# Substitutions in a helical minibinder against a halobacterial ester cyclase

The binder covered a patch of strands and neighbouring loops on an ester cyclase from Halobacteria, where methionine, leucine and phenylalanine side chains lay among charged ones.

Target sequence: MAETTSDPKGLAEEYAAIWNEQEFSRLSNVVADSFTFTSPTSGTIEGREDFEAYARETVAAFPDFEITVHEMLAGEDLVMAEGTLSGTHEGEFDGISPTHETFEIRDMARFVVEDGKLQEERAFFDRQELFDQLRLLEE

Starting binder, 63 residues: GLSVPQKLFKLIKKELEKSEEDGSEQKKLDALIAIHDTLSAVYYDGKVKDPQKAFDNLEAYFN

All structures and binding outcomes here were computed, not measured. Each step was made on the best design so far and compared with it, and substitutions were carried forward only where stated.

## F9M+I35K

The F9M+I35K variant was a far weaker predicted binder than the start. F9 in helix 1 had rested against target R106, D107, M108 and F125, and I35 in helix 2 against M108. No reliable complex emerged, perhaps because nonpolar cover over M108 suffered, though either substitution could have been responsible.

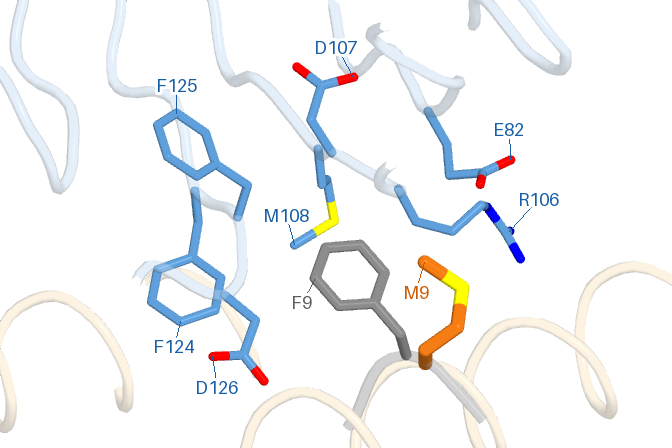
F9M overlaid on the earlier pose near target R106, M108 and F125, with the old side chain gray, the new one orange and target residues blue. In every panel, a dashed line is a polar contact in that particular model; the discussion ignores those that don't recur across predictions.

## P5N

P5N was predicted to be detrimental to binding. In helix 1, proline had lain against target F124 and D126, whereas asparagine only grazed D126, probably suiting the aromatic surface less well. Binder S3 also lost its hydrogen bond to target D126, and binder F9 its contact with target M108.

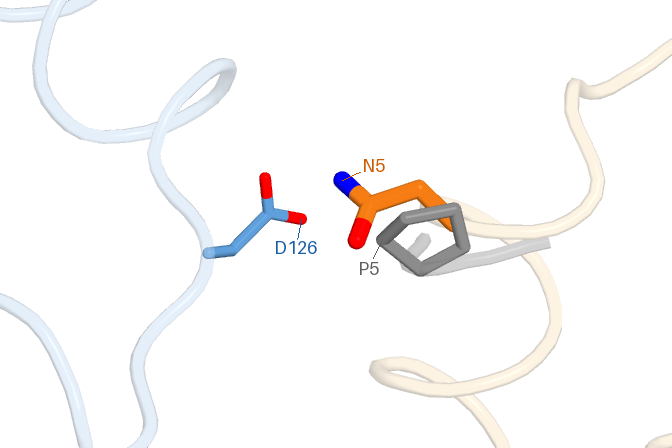
P5N beside target D126, with the old binder overlaid on the new pose.

## I12K

The modelled I12K variant seemed to bind far less strongly. I12 in helix 1 had touched target M108, and the variant could not be placed reliably. A charge was probably costly beside that nonpolar side chain.

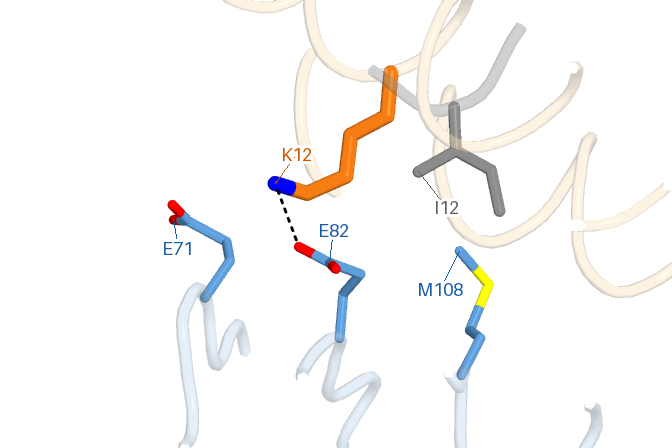
I12K with target E71, E82 and M108.

## K28R+I33Y

In short, the prediction for K28R+I33Y was far worse. In helix 2, K28 had formed a salt bridge with target E71 and touched L73, while I33 had met target L78 and M80. The binding mode became uncertain. Since arginine kept the charge, tyrosine's bulk was a plausible cause, but it was not tested alone.

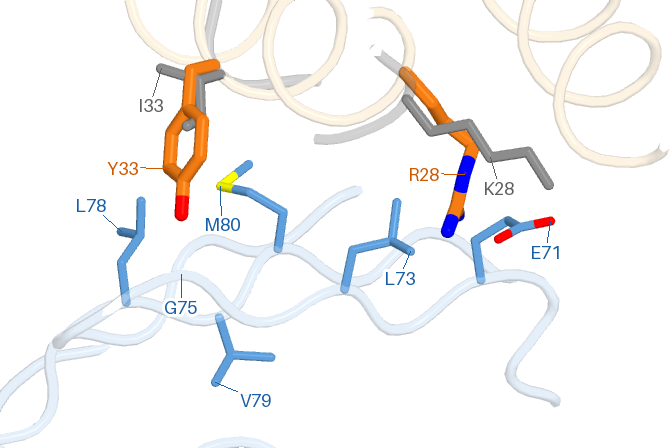
K28R+I33Y overlaid on the earlier pose near target E71, L73, L78 and M80.

## H36F+D45H

The H36F+D45H variant was a weaker predicted binder. In helix 2, F36 preserved histidine's packing against target M80, M108, R110 and R122 but could not hydrogen-bond to the R122 backbone. The links from binder D45 and S40 to that arginine also disappeared, suggesting a collective cost from lost polar contacts.

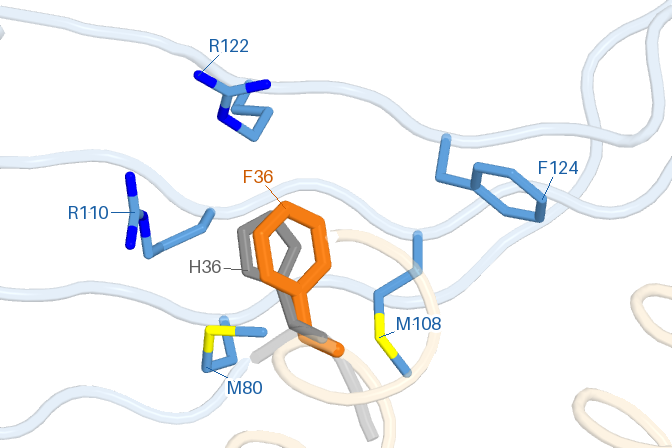
H36F among target M80, M108, R110 and R122.

## L32Q

L32Q was predicted to be highly detrimental. L32 in helix 2 had sat against target M80 and M108, and with glutamine no dependable pose was found. A polar amide probably matched the methionines poorly.

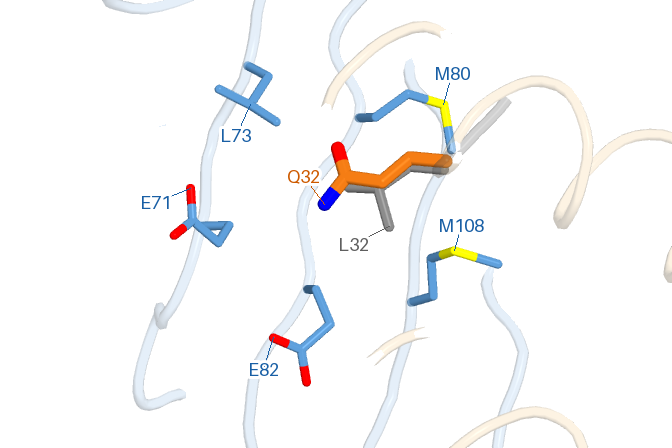
L32Q overlaid on the earlier pose near target M80 and M108.

## K28E+I33F

The modelled K28E+I33F variant appeared to bind much less strongly. It had no trustworthy pose. Glutamate may have repelled target E71, or a ring at binder position 33 may again have crowded target L78 and M80.

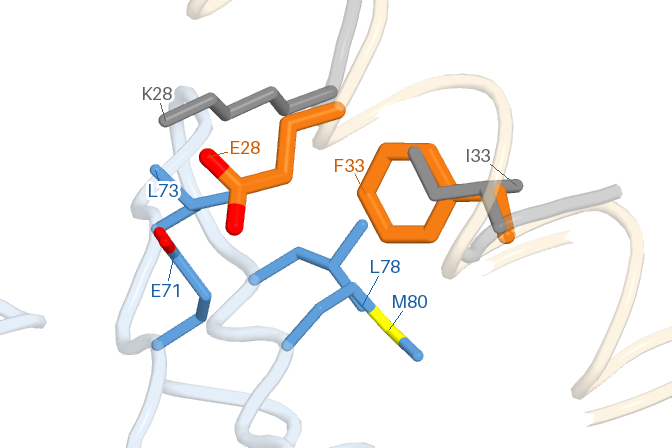
K28E+I33F overlaid on the earlier pose near target E71, L78 and M80.

## F9V+D45S

Summed up, F9V+D45S was computed to be far worse. Valine removed the ring that had covered target R106 through M108, and serine removed the charge paired with target R122. No reliable complex remained, and the two effects could not be separated.

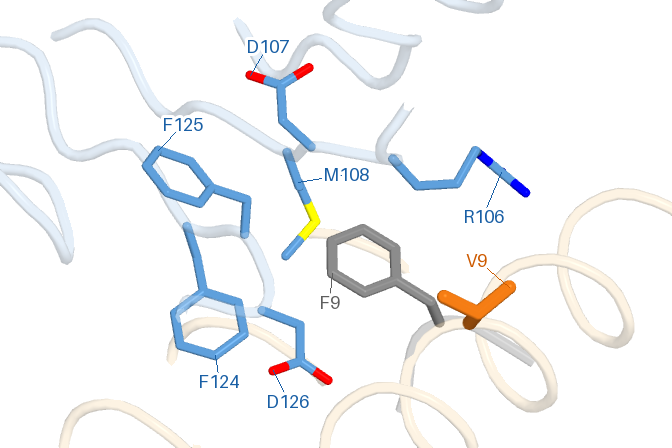
F9V overlaid on the earlier pose near target R106, D107 and M108.

## P5V+L32F

The P5V+L32F variant was a weaker predicted binder. V5 retained proline's partners, target F124 and D126. F32 kept target M80 but exchanged M108 for E71, L73 and E82. Placing a ring beside acidic groups may have hurt, as may losing proline's rigidity.

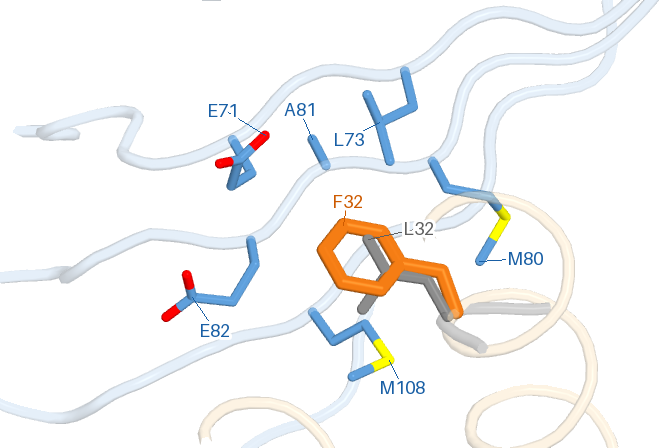
L32F among target E71, L73, M80, E82 and M108.

## Y44L

Y44L was predicted to be beneficial and was carried forward. In helix 2, tyrosine had contacted target T38, S39, R122 and F124 and hydrogen-bonded to the A123 backbone. Leucine instead settled against target S39 and P40. Binder H36 gained contact with target A109, and binder D37 a salt bridge to target R110, so the smaller side chain may have let the helix seat better.

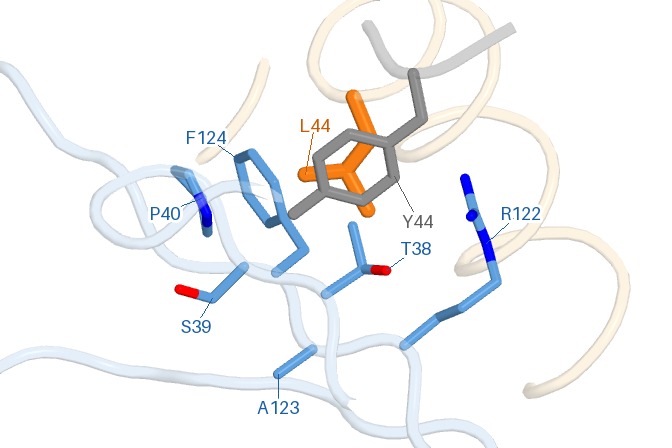
Y44L near target S39, P40, R122 and A123.

## K13D+L39A

The modelled K13D+L39A variant seemed to bind far more strongly than the Y44L design, and both substitutions were kept. K13 in helix 1 had lacked a steady partner, whereas D13 formed a salt bridge with target R106. A39 in helix 2 still touched target F124, now joined by binder L8, although other contacts lapsed, including binder F9 with target M108. Charge pairing and extra room around F124 could each have contributed.

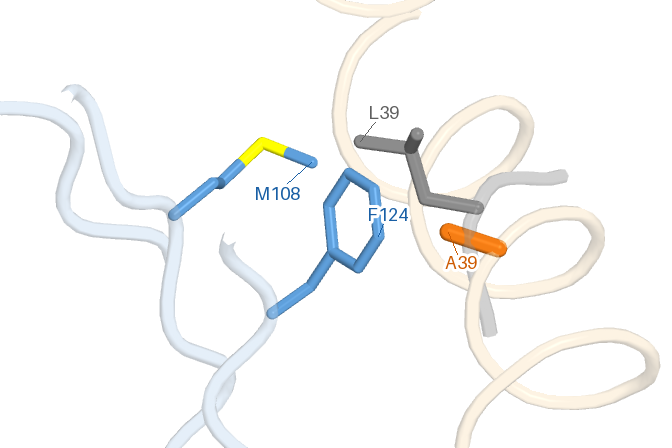
L39A beside target M108 and F124.

## L16Q+Y43V

The computed verdict on L16Q+Y43V was far worse. L16 in helix 1 had leaned on target E71, which glutamine scarcely reached. V43 in helix 2 still met target F124, but binder L32 lost target L73 and binder L44 lost target T38. Packing may have loosened through either substitution.

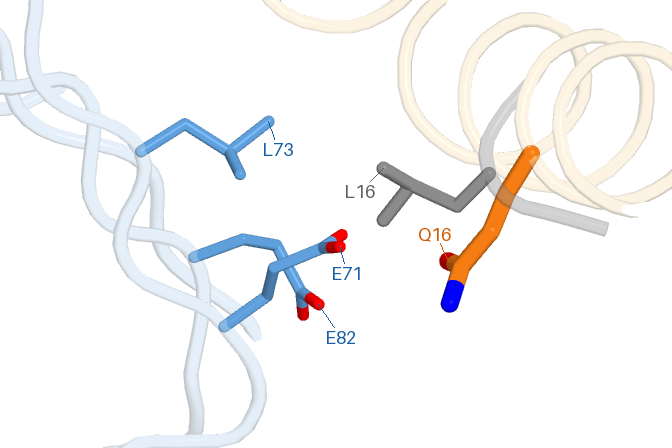
L16Q near target E71, L73 and E82.

## E25N+Y43L

The E25N+Y43L variant was a weaker predicted binder than the best design so far. N25 in helix 2 removed a like charge near target E71 and touched target L73, which binder L32 lost. L43 stayed against target F124. These contacts did not clearly explain the decline, though both steps that removed the Y43 ring fared poorly.

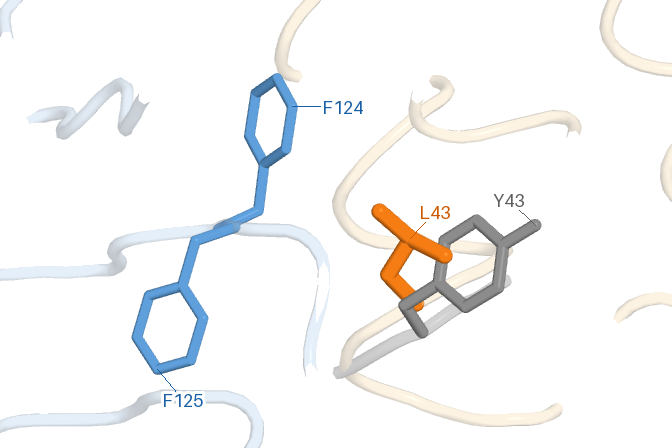
Y43L beside target F124 and F125.

## I12T+H36E

I12T+H36E was predicted to be neutral. The small, uncharged T12 maintained contact with target M108. E36 traded histidine's hydrogen bond to the target R122 backbone for a salt bridge to its side chain. That arginine also gained binder D37 as a partner and lost D45, so the changes may have cancelled out.

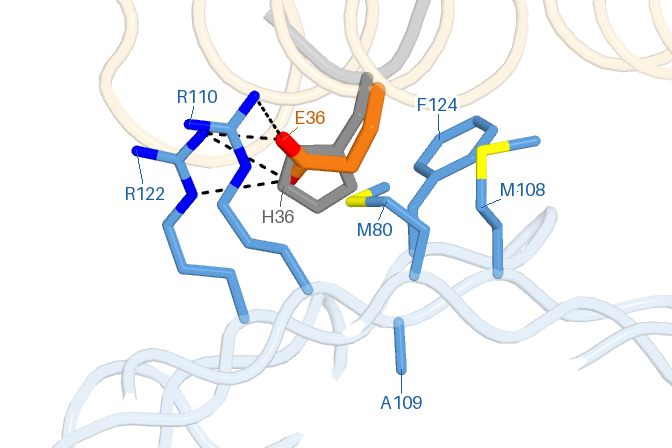
H36E among target M80, M108, R110 and R122.

## S19G+D22E

The modelled S19G+D22E variant appeared to bind more strongly and became the best design so far. Neither helix 1 position had a steady target contact before or after. Binder F9, I12 and H36 regained target M108, E82 and A109, respectively, and binder E25 no longer lay near target E71, while binder L32 lost target M108. The benefit was presumably indirect, and its cause remained unclear.

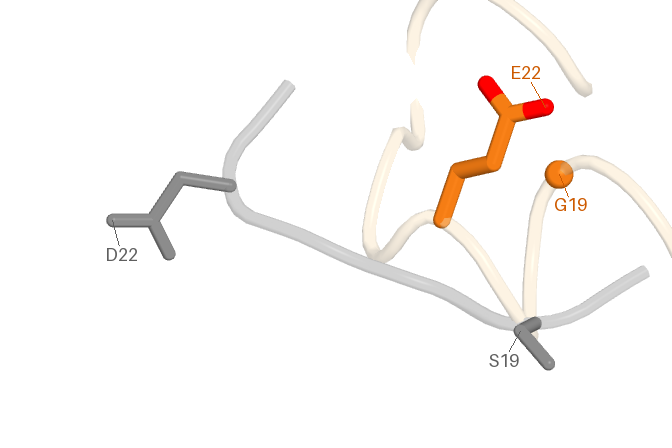
S19G+D22E with the old binder overlaid on the new pose and no target residue near enough to draw.

## P5Y+L44Q

Put briefly, P5Y+L44Q was far worse in prediction. Y5 added target F125 to proline's contacts. Q44 replaced leucine's packing against target T38, S39, P40 and R122 with hydrogen bonds to R122 and the A123 backbone. Binder F9, I12 and H36 also lost contacts, and the new bonds apparently did not compensate.

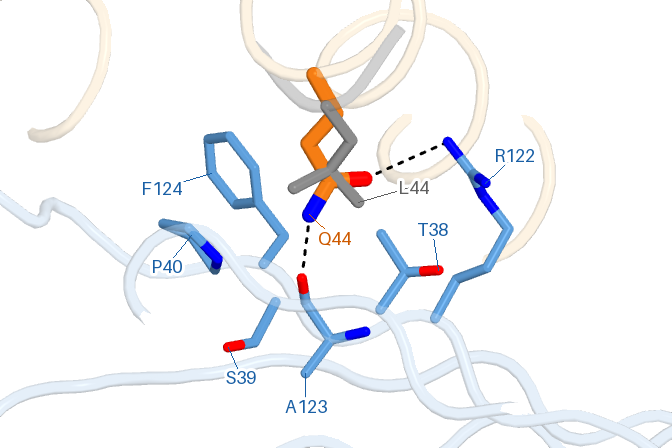
L44Q near target S39, P40, R122 and A123.

## H36Y+S40E

The H36Y+S40E variant was about level with the best design so far in predicted binding. Y36 reproduced histidine's contacts, including the backbone hydrogen bond. E40 in helix 2 replaced serine's hydrogen bond to target R122 with salt bridges to R110 and R122. Reduced packing by binder I33 and L44 may have offset any gain.

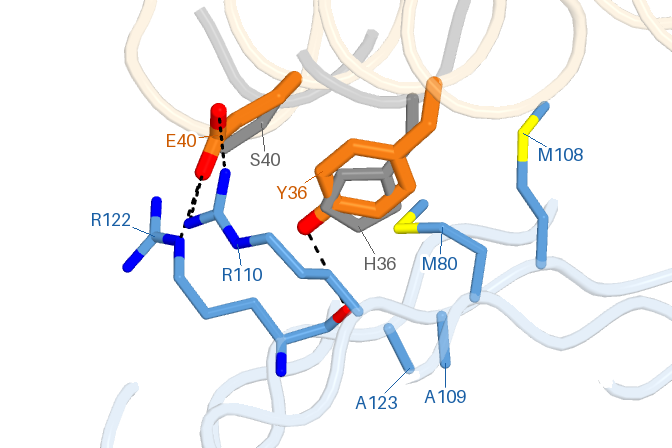
H36Y+S40E near target M108, R110 and R122.

## H36F+L44P

H36F+L44P was predicted to be strongly detrimental. F36 again lacked the hydrogen bond to the target R122 backbone, P44 only brushed target S39, P40 and R122, and binder D37 lost its salt bridge to target R110. Proline may also have strained helix 2.

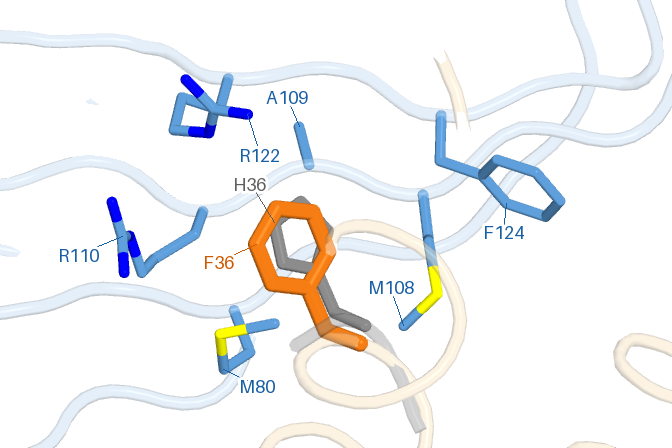
H36F among target M80, M108, A109, R110 and R122.

## P5R+H36E

The modelled P5R+H36E variant seemed to bind about as strongly as the best design so far. R5 kept proline's contacts with target F124 and D126, perhaps through its long aliphatic stem. E36 formed salt bridges with target R110 and R122, possibly balancing the lost backbone hydrogen bond and reduced packing by binder F9, I12 and I35.

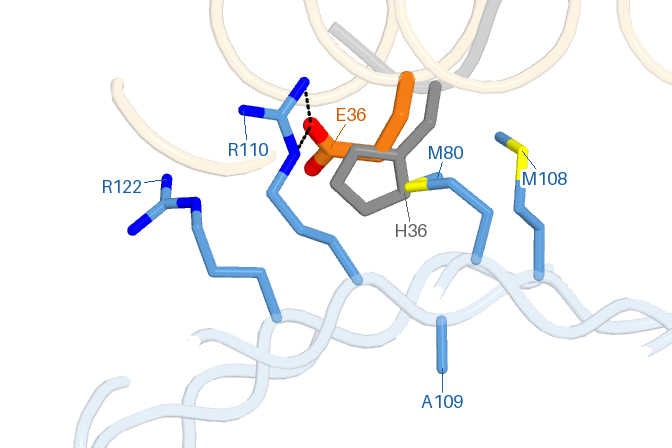
H36E beside target M80, M108, R110 and R122.

## K13D+S19G+D22E+L39A+Y44L

The best design overall carried these five substitutions. It was predicted to bind far better than the start, with a confidently modelled interface.

Final binder: GLSVPQKLFKLIDKELEKGEEEGSEQKKLDALIAIHDTASAVYLDGKVKDPQKAFDNLEAYFN

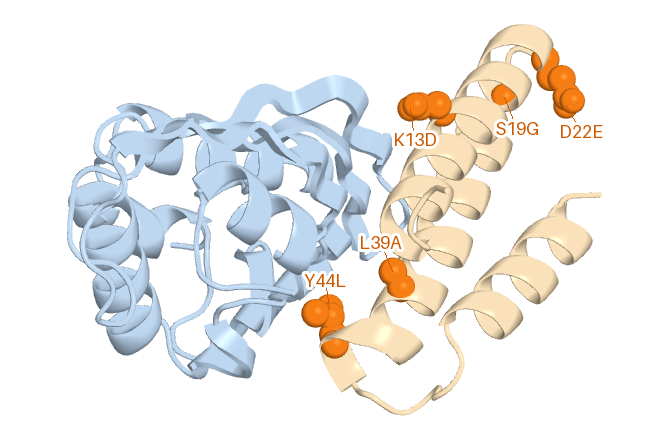
The whole final complex, with the target pale blue, the binder pale orange and the side chains that differ from the start as orange spheres.

## What the predictions favored

The predictions favored nonpolar cover over target L73, L78, M80 and M108, supplied by binder F9, I12, L29, L32, I33 and I35. Around target F124 they favored a residue 5 that kept its packing and, on evidence from paired substitutions, a small residue 39 and an aromatic residue 43. Leucine was preferred to tyrosine at binder position 44, beside target S39 and P40.

The favored design also matched charges: binder D13 with target R106, binder K28 with target E71, and binder D37 and D45 with target R110 and R122. Binder position 36 appeared to need a polar link to target R122, which histidine, tyrosine or glutamate could supply, though extra salt bridges there brought no net gain.

The clearest things to avoid in the binder, each tested alone, were asparagine at 5, lysine at 12 and glutamine at 32. Paired substitutions argued more tentatively against losing the ring at 9, adding rings at 32 or 33, and placing glutamate at 28, lysine at 35, phenylalanine at 36, or glutamine or proline at 44.